# Fitting a nanobody to a Legionella excisionase

The target was an excisionase from Legionella, or possibly one domain of it. Its binding site combined a helical face of aromatic and small nonpolar side chains with neighbouring loops carrying a tyrosine, a tryptophan and several charged residues.

Target sequence: MTKEQYFSREHPRYIPVPNWDIHYEWPSKSALRNLIFHKKTNGFDKVVVKVGKRVLINEAAFFEWVANQGKGV

Starting nanobody (VHH): QVQLQESGGGLVQPGGSLRLSCAASGFTSSTSFIYWVRQAPEKGLEWVSTIVLKSGRVYYKESVKGRFTVSRDNAKNTLYLQMNSLKPEDAAQYYCATVRKTKGDGFIFYRGQGTQVTVSS

A model of the two together, with the target as the first chain:
Amino acid sequence: MTKEQYFSREHPRYIPVPNWDIHYEWPSKSALRNLIFHKKTNGFDKVVVKVGKRVLINEAAFFEWVANQGKGV
Amino acid sequence: QVQLQESGGGLVQPGGSLRLSCAASGFTSSTSFIYWVRQAPEKGLEWVSTIVLKSGRVYYKESVKGRFTVSRDNAKNTLYLQMNSLKPEDAAQYYCATVRKTKGDGFIFYRGQGTQVTVSS
Repeated sequence: MTKEQYFSREHPRYIPVPNWDIHYEWPSKSALRNLIFHKKTNGFDKVVVKVGKRVLINEAAFFEWVANQGKGV
Repeated sequence: QVQLQESGGGLVQPGGSLRLSCAASGFTSSTSFIYWVRQAPEKGLEWVSTIVLKSGRVYYKESVKGRFTVSRDNAKNTLYLQMNSLKPEDAAQYYCATVRKTKGDGFIFYRGQGTQVTVSS
């Protein structure tokens, strides 16, 4: 039995803000809404996608955004 | 306490391959994401890949898709980054990293000491 597991490559997923906590424990929905509120100054404009009335998070762009914030730690 | 140790870097020719390892310890059941990031001289930290441990989903920076692959040794709590078709722009210090939630809405992004990948032209 092989000891090595390969992760599946995933297409980008777009998650509605109200549904974020179905998938992840962090950040909170309140924190996400704050990030979106300031998106023109914090870089989250690259993460948010609007489709009609829906505000969606591009999952891959979110992870990239988090990595770019790591310089402050 | 999470501890991360990268290894497997080296010198390769363009088009060559390397396999990096991330030995991890101190993970808790709440550890959700592992990152591969890299830093070239005079550049900021660059995202390469994020692995969602619980679901097995993985995301790659567009420029590395199809060339880089993440895998895991289930017995040793070790992650691998297989890098194929290496290009000069891939040369960097490579780190594995994780996010820990702190009090409030804060987080800590910590990484190991890194391993150097050099691609000679």

Each round compared a variant with the reference, meaning the best design so far. All structures and binding effects came from computation rather than experiment. Residues are numbered sequentially along each chain, not by an antibody scheme, and every mutation was in the nanobody.

## CDR1 against the helical face

Round 1 tested Y35M, which was predicted to bind better. The tyrosine had lain against target F63, V66 and A67 and hydrogen-bonded to the F63 backbone, whereas methionine touched only V66. However, the nanobody shifted: its F33 reached target F62 and V66, and its S32 bonded to the backbone of target E25. A slimmer side chain may have let its neighbours settle more favorably. Y35M became the reference.

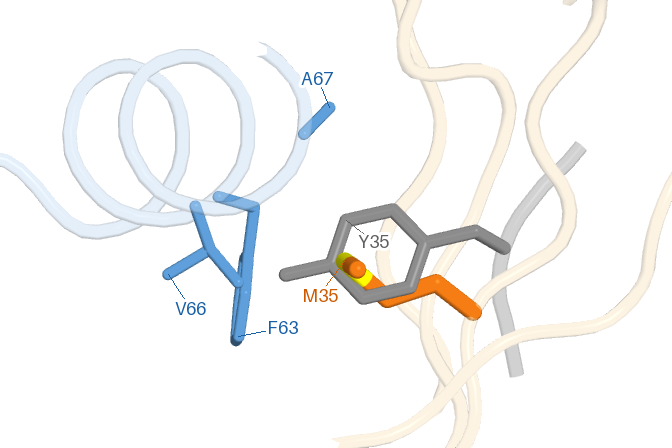
Y35M beside target F63, V66 and A67, with the old side chain in gray, the new one in orange and target residues in blue. Here and below, any dashes link polar atoms that lie close in one sampled model; some don't hold up in repeat predictions, and the text doesn't count them.

## CDR3 around target W26, and positions in CDR2

In round 2, G106Y was predicted to be damaging. The glycine had only grazed target W26, and tyrosine found no lasting partner, while the bond from nanobody S32 to target E25 disappeared. Glycine permits backbone shapes that other residues resist, which may have mattered in this loop.

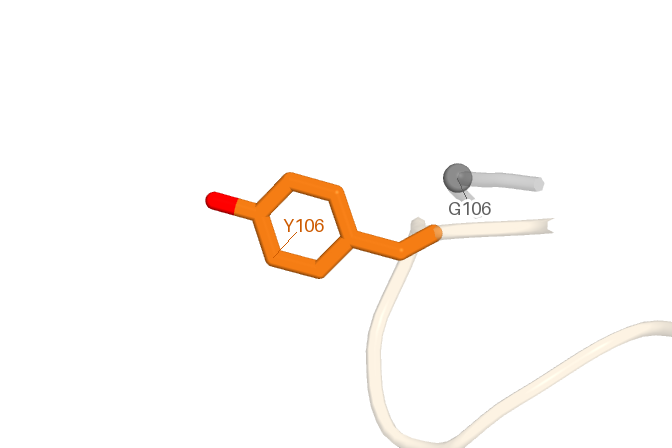
G106Y, with no target residue near enough to be drawn.

With V58Q+K101Y in round 3, the modelled interface deteriorated. In CDR2, glutamine lost the valine's faint contact with target R9. In CDR3, tyrosine kept the lysine's packing against target W26 and added A31. Nanobody K54 gained a salt bridge to target E25, but hydrogen bonds to the target backbone at E10 and E25 were lost. Neither mutation was tested alone, so the blame could not be assigned.

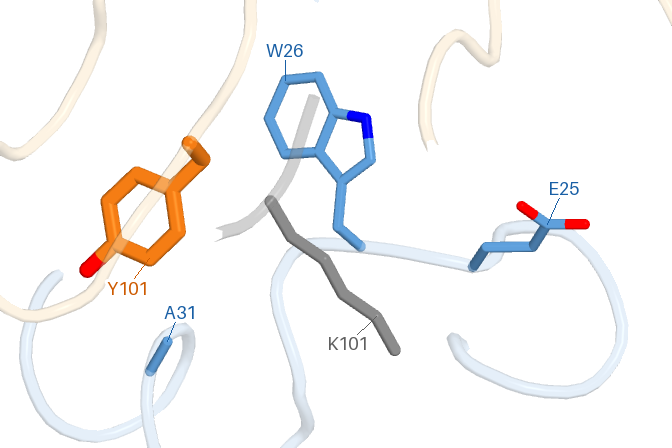
K101Y near target E25, W26 and A31.

Round 4 combined K101F+F107M, and the pair was predicted to bind worse. Both positions kept their target partners, W26 for 101 and W26 and Q69 for 107. Elsewhere, though, nanobody F33 came away from target Y24 and W26, suggesting a cost beyond the mutated sites.

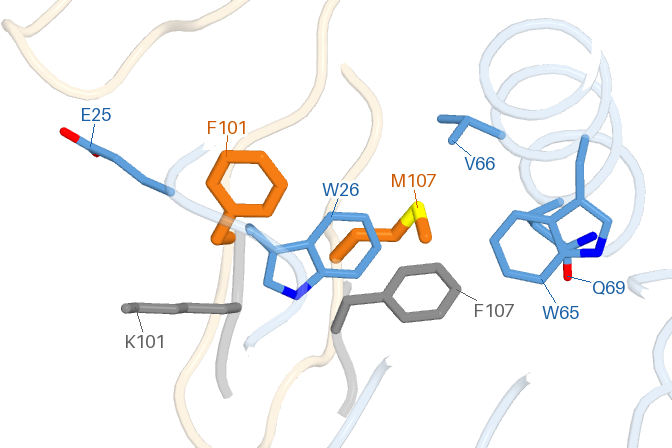
K101F+F107M with target E25, W26, W65, V66 and Q69.

F107L, in round 5, was predicted to be damaging. Leucine held on to target W26 but lacked the phenylalanine's contact with Q69. Hydrogen bonds from nanobody S32 to target E25 and from nanobody Y59 to target R13 also vanished, and new packing against target A67 apparently did not compensate.

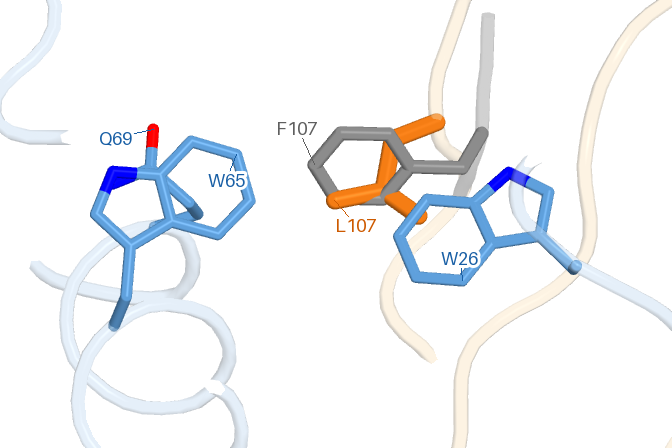
F107L beside target W26, W65 and Q69.

Round 6 introduced G106W, and the modelled interface deteriorated. Despite its size, tryptophan merely brushed target W26, as glycine had, and nanobody F33 lost its own contact with that residue. As with tyrosine here, a large ring seemed to disturb its surroundings without burying useful surface.

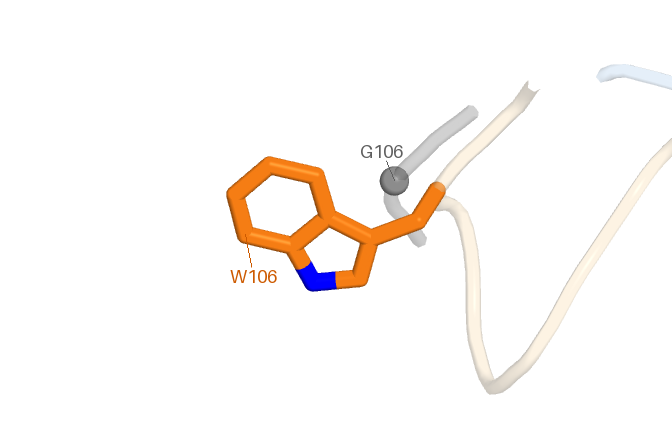
G106W, with no target residue within drawing range.

In round 7, F107M alone was predicted to be tolerated, with no clear change, so the reference stayed. Like leucine, methionine kept target W26 and gave up Q69, so that loss alone could not explain the leucine result. This round also pointed to K101F as the likely liability in round 4, at least within that pair.

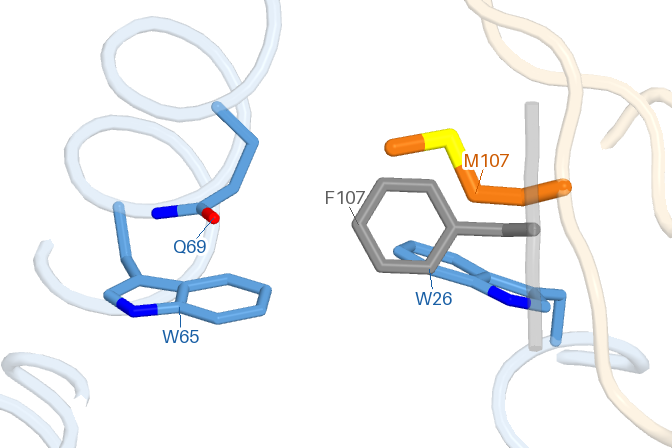
F107M beside target W26, W65 and Q69.

Round 8 placed T50F in CDR2 and was predicted to bind worse. Threonine had already rested against target F63, and phenylalanine found no further partner. The nanobody moved, gaining a salt bridge from its R57 to target E59 but pulling its F33 off target Y24 and W26. The ring probably needed more room than this spot offered.

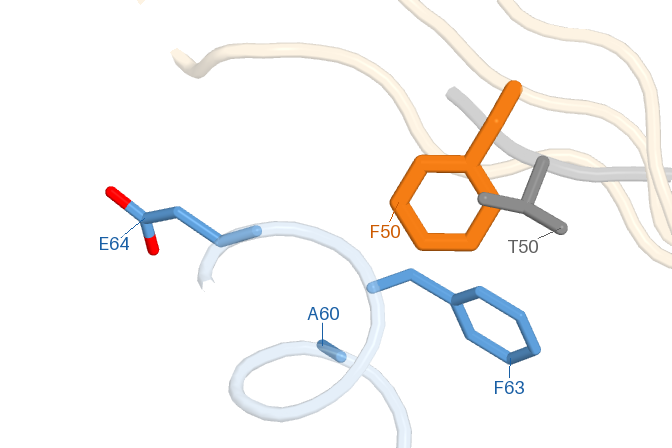
T50F facing target A60, F63 and E64.

## CDR1 along target D21 to E25

In round 9, T31K was predicted to be advantageous. Threonine had made no stable contact. Lysine lay along target H23, Y24 and E25 and hydrogen-bonded to the backbone of D21, while its own backbone paired with that of E25. Nanobody S29 also bonded to target E25, although the S32 bond was lost.

Lysine plausibly suited this stretch because its long hydrocarbon stem can pack along a surface while its amine reaches a carbonyl oxygen. T31K joined Y35M in the reference.

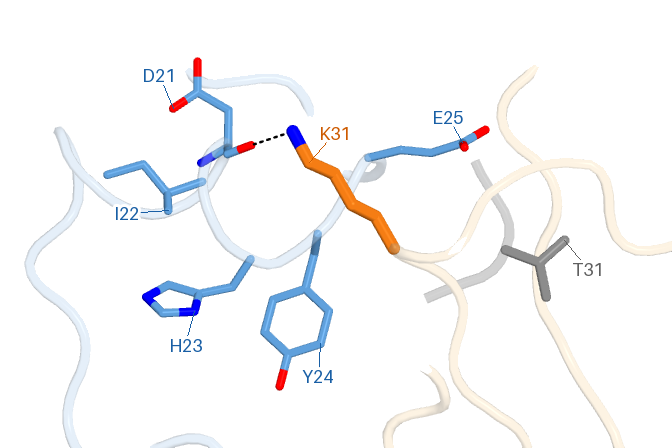
T31K along target D21, I22, H23, Y24 and E25, with the old nanobody laid onto the new pose.

## The nonpolar centre and its rim

With M35L+V52P in round 10, the modelled interface improved. Leucine kept the methionine's contact with target V66 and added A67. In CDR2, proline kept the valine's contact with target Y24 and added F63, and nearby nanobody K54 bonded to the backbone of target I22.

Proline packs well against aromatic rings and can stiffen a loop, while leucine offers a compact nonpolar surface. Either or both could have supplied the gain, and both were carried forward.

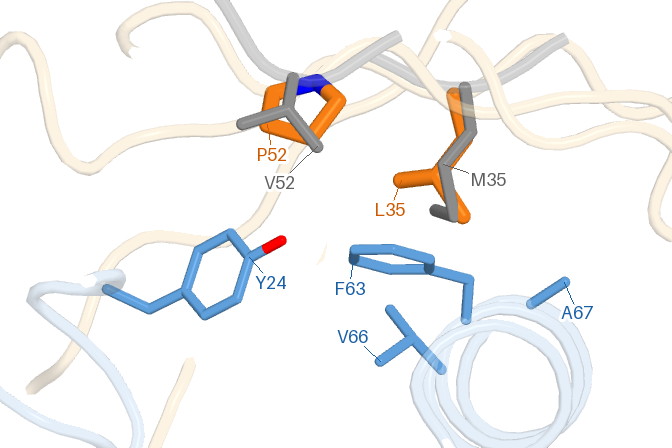
M35L+V52P against target Y24, F63, V66 and A67.

Round 11 tested F109T in CDR3, which was predicted to bind worse. Phenylalanine had covered target V66 and G70, but threonine only skimmed them. Contacts from nanobody F33 to target V66 and from framework L45 to target G70 also lapsed. A glycine leaves a flat patch on a helix, which a broad ring probably covered better than a short polar side chain could.

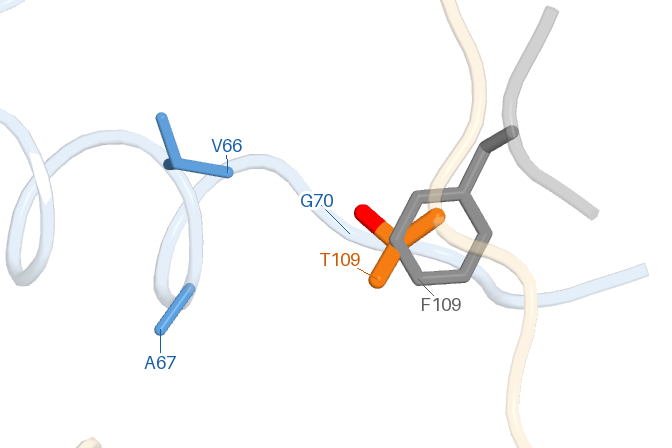
F109T near target V66, A67 and G70.

F33Q, in round 12, was predicted to be severely damaging. This CDR1 phenylalanine had nestled among target Y24, W26, F62, F63 and V66, bridging the loop and the helix. Glutamine made only glancing contacts. Nanobody L35 also lost its packing on the helix, and K31 its backbone pairing with target E25. A polar amide was apparently a poor substitute in an aromatic pocket, and the ring may have held its neighbours in place too.

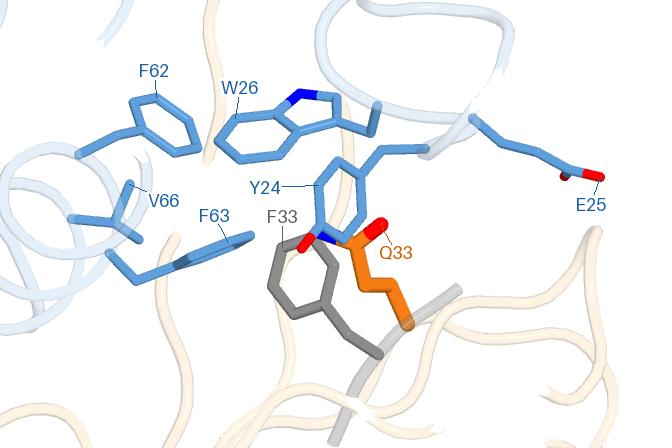
F33Q among target Y24, E25, W26, F62, F63 and V66.

In round 13, K31W was predicted to bind far worse. Tryptophan still touched target H23 and E25, but it lacked the lysine's packing on Y24 and its hydrogen bonds to the D21 and E25 backbones. The bond from nanobody K54 to target I22 went as well. Together with round 9, this suggested that the position rewarded flexible reach and hydrogen bonding more than bulk.

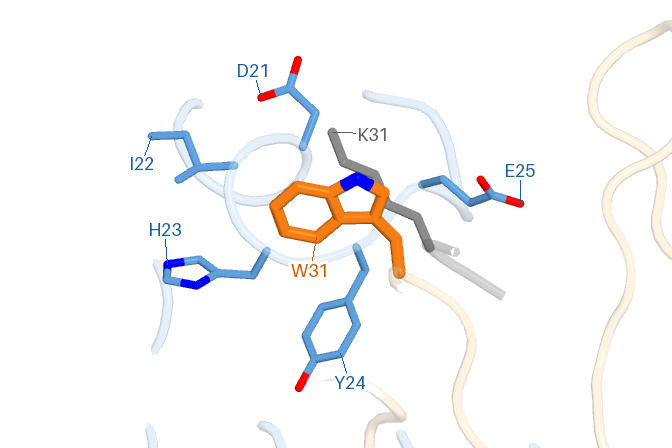
K31W along target D21, I22, H23, Y24 and E25.

## CDR2 and the target's N-terminal stretch

Round 14 paired T50F+R57L, and the modelled interface deteriorated. Position 50 again touched only target F63. Arginine 57 had lain against target E10 and H11, close to the like charge of R13, whereas leucine contacted F7 and R9. Any relief from removing that repulsion did not rescue the pair. Since T50F had been unfavorable in an earlier reference, the effect of R57L itself remained unknown.

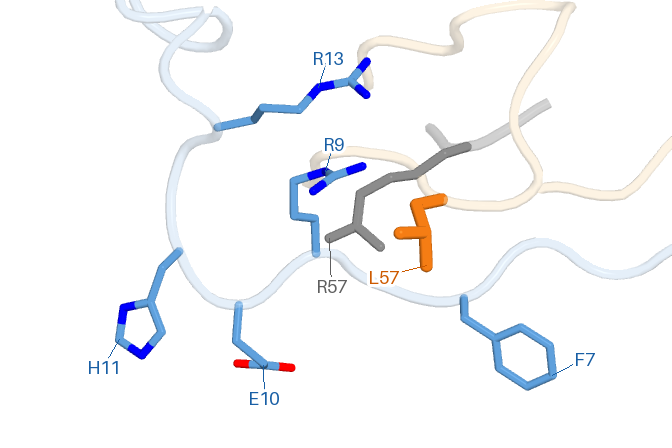
R57L near target F7, R9, E10, H11 and R13.

## CDR3 between target W26 and the helix end

In round 15, F107P was predicted to bind about as well as the reference and was not kept. Phenylalanine had touched target W26 and Q69. With the nanobody repositioned, proline also reached W65, V66 and G70 and formed a backbone hydrogen bond with K71. Meanwhile, nanobody L35, L45 and D105 lost contact with target A67, G70 and A31, respectively. The local gains seemed to be offset by losses elsewhere.

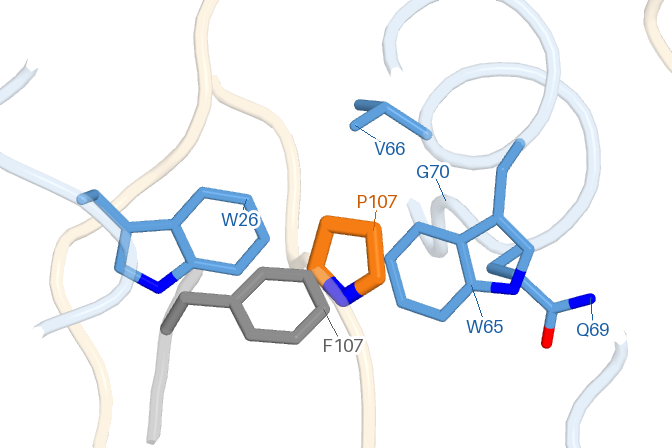
F107P with target W26, W65, V66, Q69 and G70, with the old nanobody laid onto the new pose.

V99Y+G106W, in round 16, was predicted to be severely damaging. Tyrosine kept the valine's contact with target W26 and added E25, while tryptophan lost even the glycine's light touch on W26. Nanobody K101 parted from target W26, and nanobody F107 from target Q69. The tyrosine may have crowded its neighbours, but G106W had already been unfavorable alone, and their shares could not be separated.

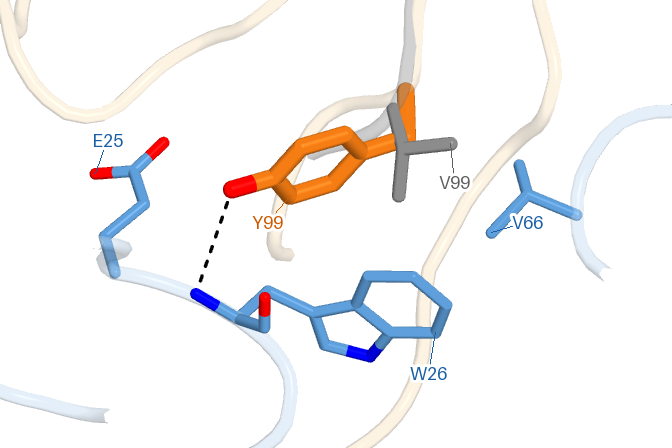
V99Y beside target E25, W26 and V66.

## What this target wants from a binder

The best design overall was the reference from round 10, which differed from the start by T31K+Y35L+V52P. It was predicted to bind far better than the starting nanobody, and its interface was modelled with confidence.

Final sequence: QVQLQESGGGLVQPGGSLRLSCAASGFTSSKSFILWVRQAPEKGLEWVSTIPLKSGRVYYKESVKGRFTVSRDNAKNTLYLQMNSLKPEDAAQYYCATVRKTKGDGFIFYRGQGTQVTVSS

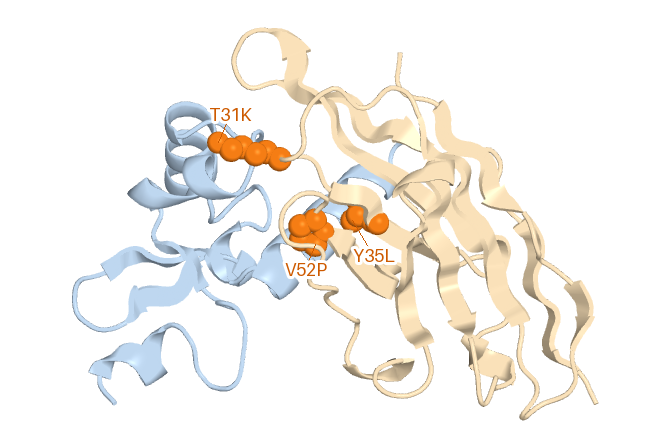
The whole final complex, with the target in pale blue, the nanobody in pale orange and the side chains of T31K+Y35L+V52P as orange spheres.

The predictions favored an aromatic anchor at nanobody position 33, set among target Y24, W26, F62, F63 and V66. Around it they preferred modest side chains: threonine at 50, and leucine at 35 together with proline at 52. At the rim they favored lysine at 31, able to hydrogen-bond to the target backbone, and a broad ring at 109 over target V66 and G70. Nanobody V99, K101 and F107 covered target W26, with methionine or proline tolerated at 107 but leucine disfavored.

They argued against polar replacements at 33 and 109, against large rings at 31, 35, 50 and 106, and, less certainly, against rings at 99 and 101. New contacts at a mutated site were not enough on their own: the favored designs kept the nanobody seated on both the target's loop and its helix.